The target was a response regulator transcription factor from Reichenbachiellaceae.

Target sequence: MHNSLTKRENQVLKLILAEMSNAAIAEQLEISEKTVESHRKSIYLKTGTKTIVGLVKFVIQSKIIRIN

Starting nanobody, numbered sequentially along the chain: QLQLVESGGGLVQPGGSLRLSCAASGFTFNPYFMAWVRQPHGKGLEYIATIAPKGNITWYSDSVKGRFTISRDNAKNTLYLQMNSLKPEDTAMYYCARLEVDNFYHILDYKGQGTQVTVSS

Folding the sequences together gives this model.
Amino acid sequence: MHNSLTKRENQVLKLILAEMSNAAIAEQLEISEKTVESHRKSIYLKTGTKTIVGLVKFVIQSKIIRIN
Amino acid sequence: QLQLVESGGGLVQPGGSLRLSCAASGFTFNPYFMAWVRQPHGKGLEYIATIAPKGNITWYSDSVKGRFTISRDNAKNTLYLQMNSLKPEDTAMYYCARLEVDNFYHILDYKGQGTQVTVSS
Repeated sequence: MHNSLTKRENQVLKLILAEMSNAAIAEQLEISEKTVESHRKSIYLKTGTKTIVGLVKFVIQSKIIRIN
Repeated sequence: QLQLVESGGGLVQPGGSLRLSCAASGFTFNPYFMAWVRQPHGKGLEYIATIAPKGNITWYSDSVKGRFTISRDNAKNTLYLQMNSLKPEDTAMYYCARLEVDNFYHILDYKGQGTQVTVSS
């Protein structure tokens, strides 16, 4: 357990990776765009990335932990 | 319902090439990370290639890097694996897989029935 996302941050991460806008994310999660921006900043800090391309590269290199 | 149908496997000589296809249906394809995994007879699953939703970012295991190319056509809901310079150790059942991202990890969410690739020496 090296990076700890909050439950809300994990939800936001999935939508960022689907390339949804802040407005679309905010609408879907029923939170403000400012709150989405705050979660996005936190995700970038926790991953050491600064761009969506960098974030996607970070995520794609993660190993699969579980098979259902 | 949800289906991933692999095709394109077969028997090939070492050094040969094959192109695998995976037709996806029953879910929205575009936002998912997709992967190819393989299982040699009597062994565990090996993740060999992963592709991001836009198709612009990929990952390969060291065992296939430089020889295999993963790609996707989101308009056709299809995932591809171009396999070049095939070796006997590439012999396995190959599966198309849909991935879910959870806290920076990928979880194999669903896989198809597979297509057999046999590289005879």

All structures and binding outcomes here were computed predictions, with no experiment behind them.

Step 1 was P31L, and the predicted strength of binding grew. Binder P31 had rested against target A18, whereas leucine only grazed target K14, L15, A18 and M20. Nearby, binder P53 settled against target A18, and binder N56 hydrogen-bonded to target E19, which lost its salt bridge to binder K54. Target N10 traded a hydrogen bond with binder D102 for one with the backbone of binder V101. The gain may have come from these rearrangements more than from leucine itself. The variant became the current lead.

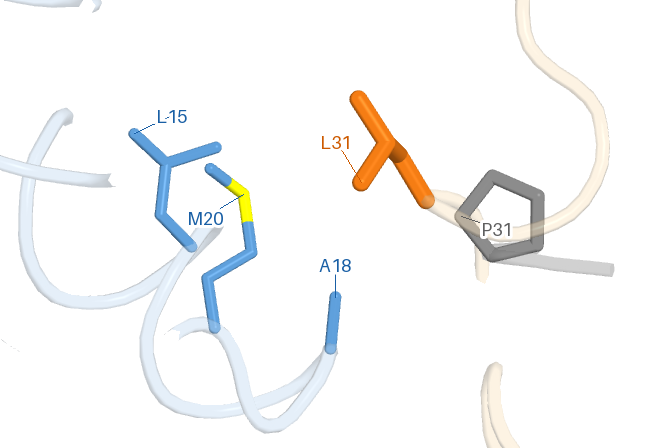
P31L beside target L15, A18 and M20, with the old side chain gray, the new one orange and target residues blue. Each close-up shows one of several predicted models, with close polar atoms joined by dashes; a bond that most other predictions lack is treated as absent in the text.

Step 2 introduced F33Y+K54R+L99I+F104V, and the binder was greatly impaired in predicted binding relative to the current lead. Binder F33 had covered target L17, V56, V59 and I60, while binder F104 had nestled among target L5, L13, I43, T47 and F58. Binder K54 and L99 had touched target E19 and I64, respectively. The variant could not be placed reliably. Adding a hydroxyl at one nonpolar patch and removing a ring from another were plausible costs, but no mutation could be singled out.

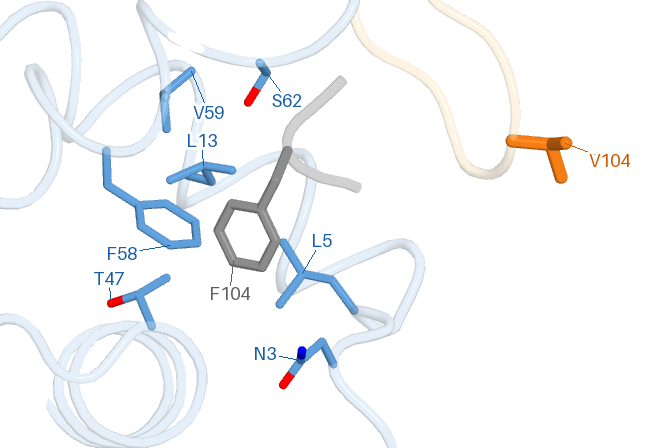
F104V, overlaid on the earlier pose, with target L5, L13, T47 and F58.

According to the prediction for step 3, E100L made the binder much worse at holding the target. Binder E100 had lain against target K14 and formed a salt bridge with it. Leucine cannot pair with that positive charge, which probably explained why no convincing complex emerged.

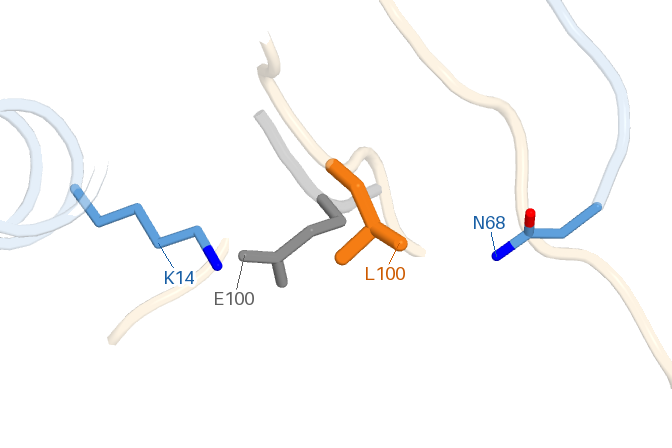
E100L with target K14 and N68.

Step 4 compared N103S with the current lead, and the lead was by far the better predicted binder. Binder N103 had touched target S4 and made hydrogen bonds from its side chain to the backbone of target L5 and from its backbone to target N10. The variant's position was uncertain. Serine is also polar, but it may have been too short to reach the target backbone.

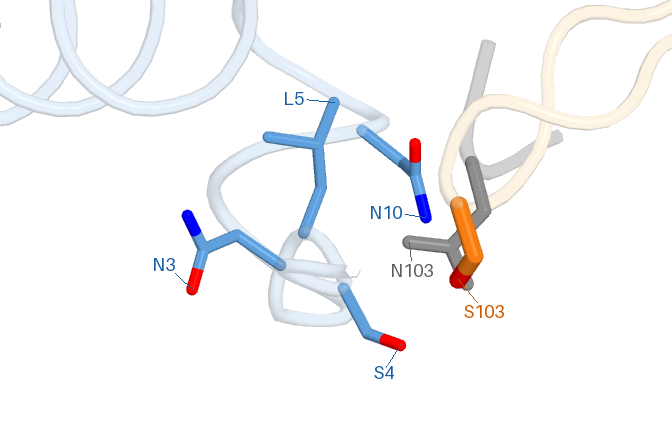
N103S with target N3, S4, L5 and N10.

In step 5, the F104E mutation seemed to hurt predicted binding badly. The binder's phenylalanine had filled the largely hydrophobic pocket formed by target L5, L13, I43, T47 and F58. Glutamate gave no dependable bound structure, presumably because burying a charge there would cost its hydration and replace little of the ring's packing.

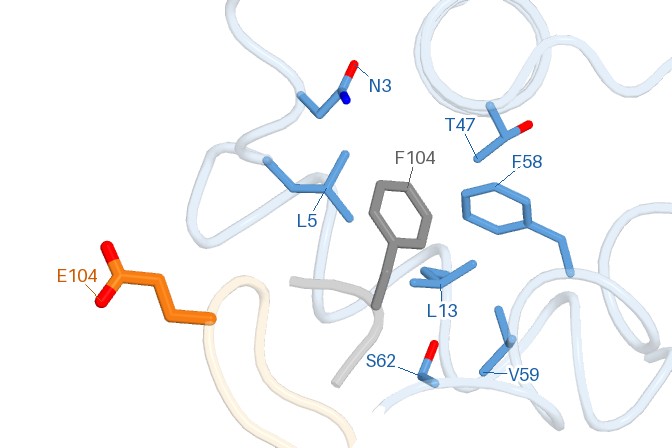
F104E, superimposed on the earlier pose, with target L5, L13, T47 and F58.

For D102L, in step 6, the computed strength of binding grew. Binder D102 had only brushed target N10, whereas leucine packed against it. Target N10 also gained a hydrogen bond from the side chain of binder N103 and lost the one to the backbone of binder V101, while binder N103 left target S4. The aspartate had apparently contributed little, so closer packing and a better-placed neighbor may have outweighed the losses. This variant became the current lead.

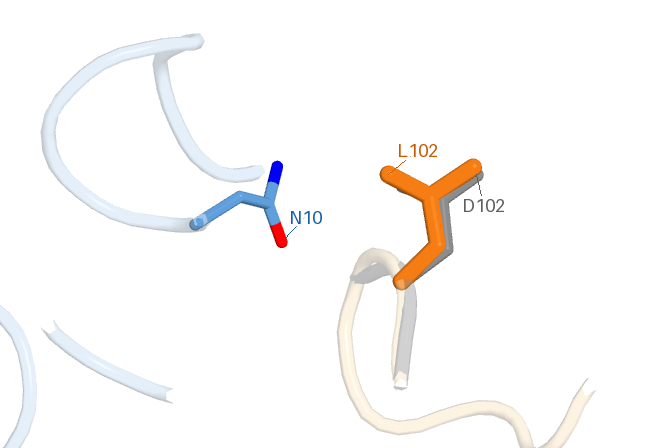
D102L beside target N10.

Carrying P53S+K54D+N56Y+T58L in step 7, the binder was severely impaired in modelled binding. In the current lead, binder P53 had contacted target A18, binder K54 and N56 had engaged target E19, and binder T58 had skimmed target I60. No trustworthy arrangement was found for the variant. Aspartate could have repelled target E19, and tyrosine could have broken the hydrogen bond to it, but the mutations were not tested separately.

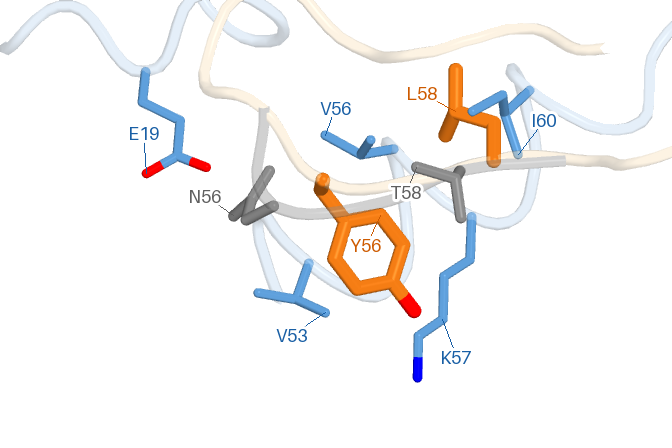
T58L and N56Y, overlaid on the earlier pose, with target E19, V53, V56, K57 and I60.

In step 8, H106Y was predicted to make the binder far worse at holding the target. Binder H106 had lain against target V59 and I64, hydrogen-bonded to the backbone of V59, and paired its own backbone with target K63 and I65. Tyrosine kept the bond to target V59 and added one to I60, but the backbone pairing moved to target R66. Binder F33 also lost target V56, and binder V101 lost target L17. The larger ring seemed to have pushed the loop out of register.

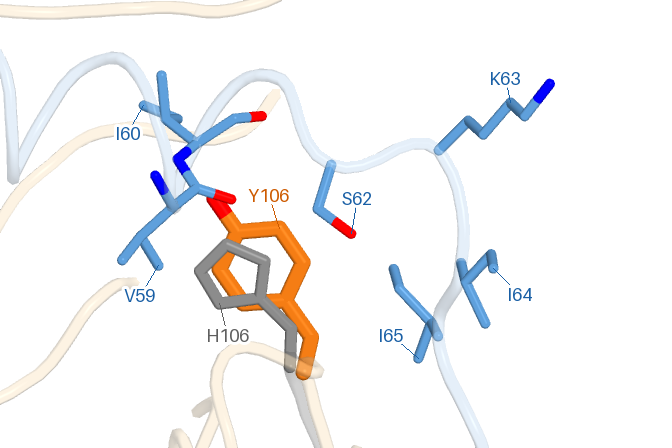
H106Y with target V59, I60, K63, I64 and I65.

Between the current lead and L108Y, tried in step 9, the prediction strongly favored the lead. Binder L108 had contributed a backbone-to-backbone hydrogen bond with target I65. Tyrosine could in principle make the same bond, yet the variant had no well-defined placement. The old contacts did not explain the loss.

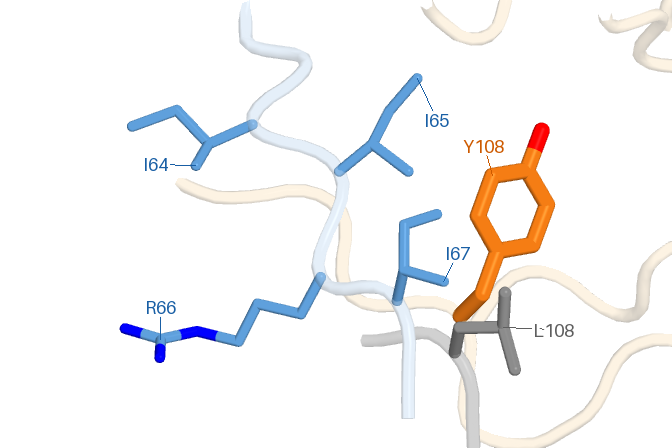
L108Y with target I64, I65, R66 and I67.

The H106F mutation in step 10 appeared to hurt modelled binding greatly. Phenylalanine packed against target V59, I60 and I64 and kept the backbone pairing with target I65, but histidine's bonds to target V59 and K63 disappeared. Binder F33 came away from target V59, and binder I57 from target K57 and I60. As with tyrosine, a bigger ring apparently disturbed packing elsewhere.

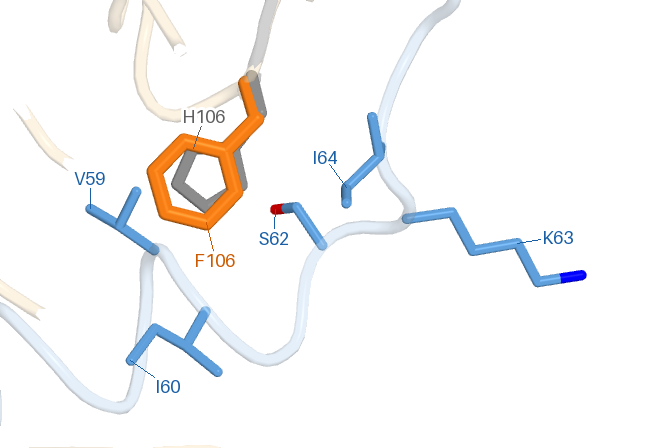
H106F with target V59, I60, S62, K63 and I64.

For F104S, in step 11, the predicted strength of binding shrank sharply. Binder F104 had contacted target M1, L5, L13, I43, T47 and F58, and with serine the complex could not be modelled with confidence. A small polar side chain would leave that pocket mostly empty. Together with the glutamate result, this suggested a need for hydrophobic bulk.

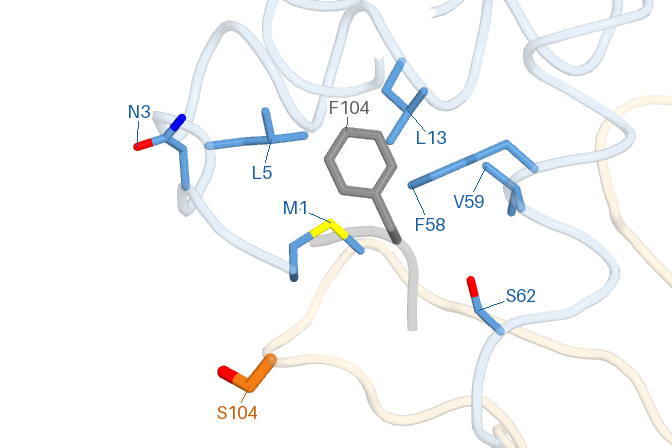
F104S, placed on the earlier pose, with target M1, L5, L13 and F58.

With L108F in step 12, the binder was heavily impaired in computed binding relative to the current lead. Phenylalanine gained packing against target R66 and I67 but lost leucine's backbone bond to target I65. Binder N103 also lost its side-chain bond to target N10. The added surface was probably a poor trade for those bonds, and both aromatic replacements here had fared badly.

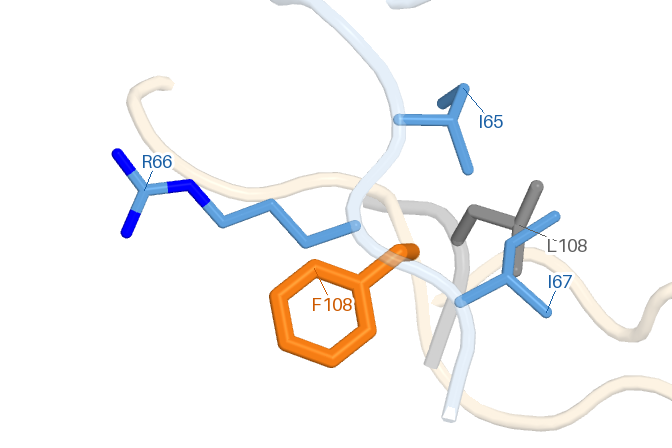
L108F with target I65, R66 and I67, the old binder overlaid on the new pose.

According to the prediction for step 13, T50F left the binder much less able to hold the target. Binder T50 had sat against target I60, while phenylalanine reached target V53, V56 and K57, and the whole binder shifted. New contacts formed, including binder Y47 with target I60, but binder Y32 lost its hydrogen bond and packing with target K14, and binder F33 lost target V59. The ring was likely too large for the space threonine had occupied.

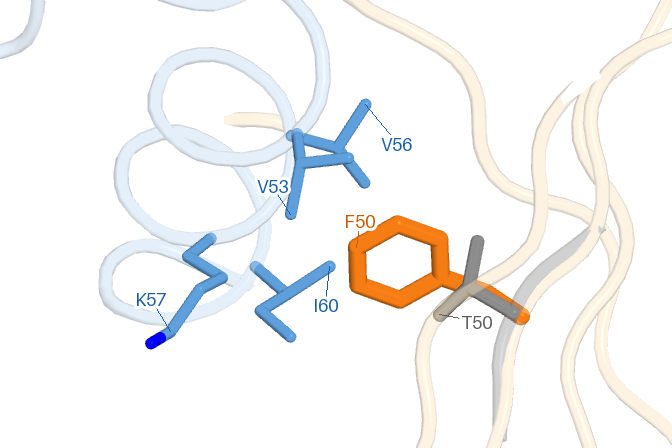
T50F with target V53, V56, K57 and I60, the old binder superimposed on the new pose.

Step 14 set K54V+L102Y+H106L+I107V against the current lead, still P31L+D102L, and the variant was the better predicted binder. Binder V54 stayed against target E19, binder Y102 faced target I67 instead of N10, and binder V107 spread across target I65, R66 and I67. Binder L106 kept the packing with target V59 and the backbone pairing with target I65. The side-chain hydrogen bonds from binder H106 to target V59 and from binder N103 to target N10 were gone, so neither seemed essential in this combination. No single mutation could take the credit, and all four passed into the current lead.

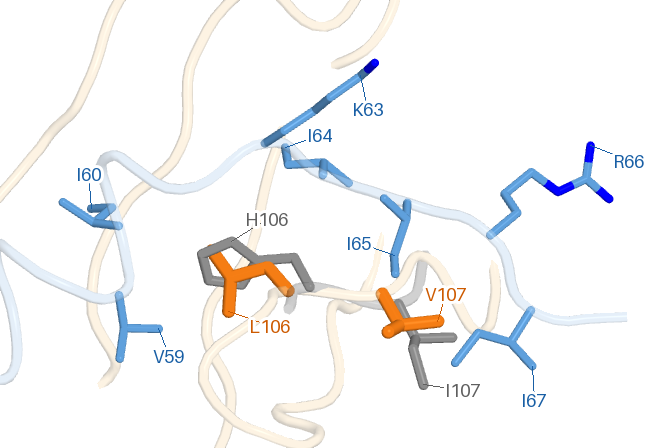
H106L and I107V with target V59, I60, I64, I65, R66 and I67.

In step 15, V107I seemed to do essentially nothing to predicted binding. The restored isoleucine touched only target I67, where binder V107 had also reached target I65 and R66. Those extra contacts apparently mattered little, and the current lead kept valine.

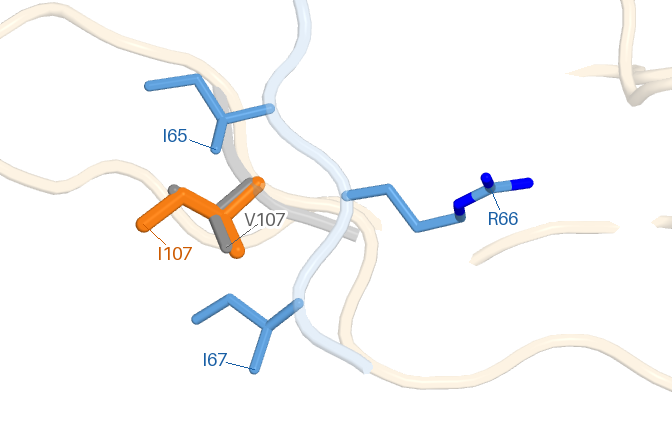
V107I with target I65, R66 and I67.

For Y32W, in step 16, the modelled strength of binding persisted at about the same level. Binder Y32 had both packed against target K14 and hydrogen-bonded to it, while tryptophan kept only the packing. Either the bond was worth little or the broader ring compensated for it. The mutation was not carried forward.

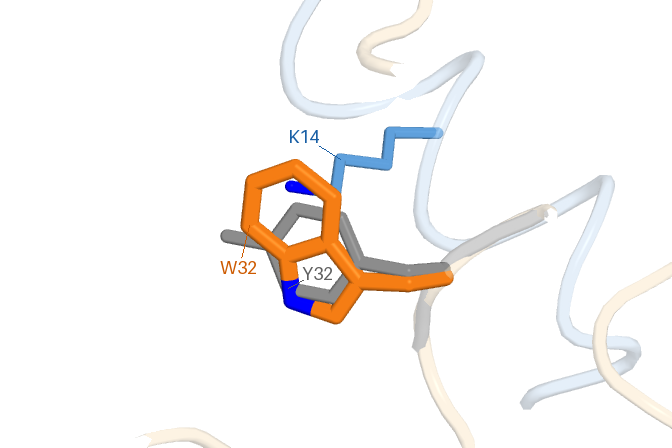
Y32W beside target K14.

Carrying I57V+Y102L+Y105Q+V107I in step 17, the binder was improved in predicted binding over the current lead and replaced it. Binder V57 gave up target V53 but retained target V56, K57 and I60. Binder Q105 lay against target I65 as tyrosine had, and binder I107 touched only target I67. Binder L102 returned to target N10, binder N103 regained its side-chain bond to that residue, and binder F104 added target N3 and V59. Better seating of this loop may have produced the gain. V107I alone had been neutral, and the other mutations were not isolated.

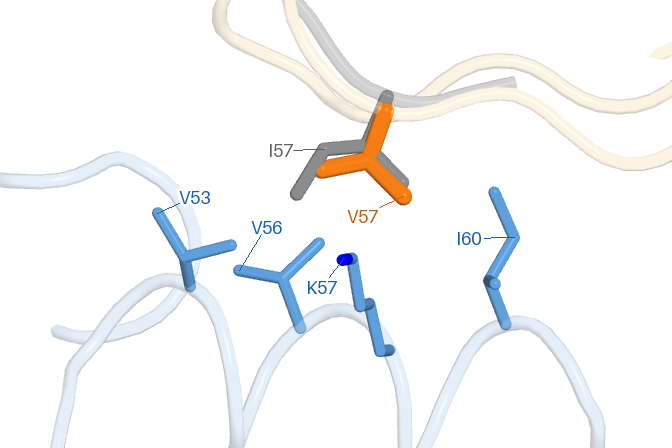
I57V with target V53, V56, K57 and I60.

The step 17 variant was the best design overall. It differed from the start by P31L+K54V+I57V+D102L+Y105Q+H106L and was predicted to bind far better, with a confidently modelled interface.

Final sequence: QLQLVESGGGLVQPGGSLRLSCAASGFTFNLYFMAWVRQPHGKGLEYIATIAPVGNVTWYSDSVKGRFTISRDNAKNTLYLQMNSLKPEDTAMYYCARLEVLNFQLILDYKGQGTQVTVSS

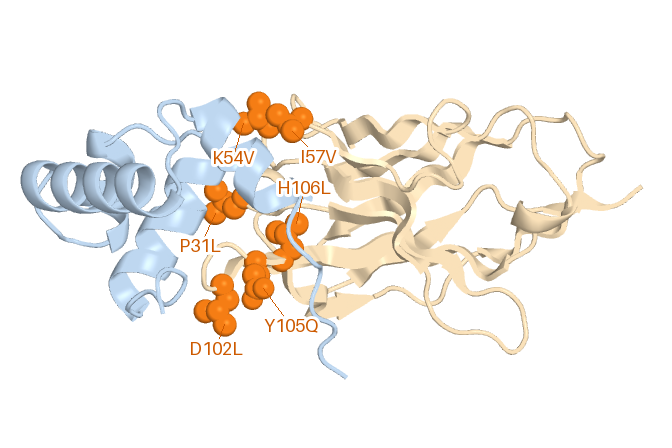
The final complex, with the target pale blue, the binder pale orange and side chains that differ from the start as orange spheres.

The predictions favored a binder that covered the target's hydrophobic surface and secured it with a few well-placed polar contacts. They called for a large hydrophobic ring at binder 104, in the pocket around target L5, L13 and F58. They also preferred glutamate at binder 100 opposite target K14, and asparagine at binder 103 to reach the backbone of target L5. Binder F33, T50, V57 and W59 surrounded target I60, with a compact side chain preferred at 50. Leucine did better than the starting residues at binder 31 and 102, and at binder 106 and 108 it was compatible with backbone pairing to target I65. Binder 32 accepted tyrosine or tryptophan, and 107 valine or isoleucine. The predictions argued against small or charged residues at binder 104, removing the charge at 100, shortening 103, and placing phenylalanine at 50 or either phenylalanine or tyrosine at 106 or 108.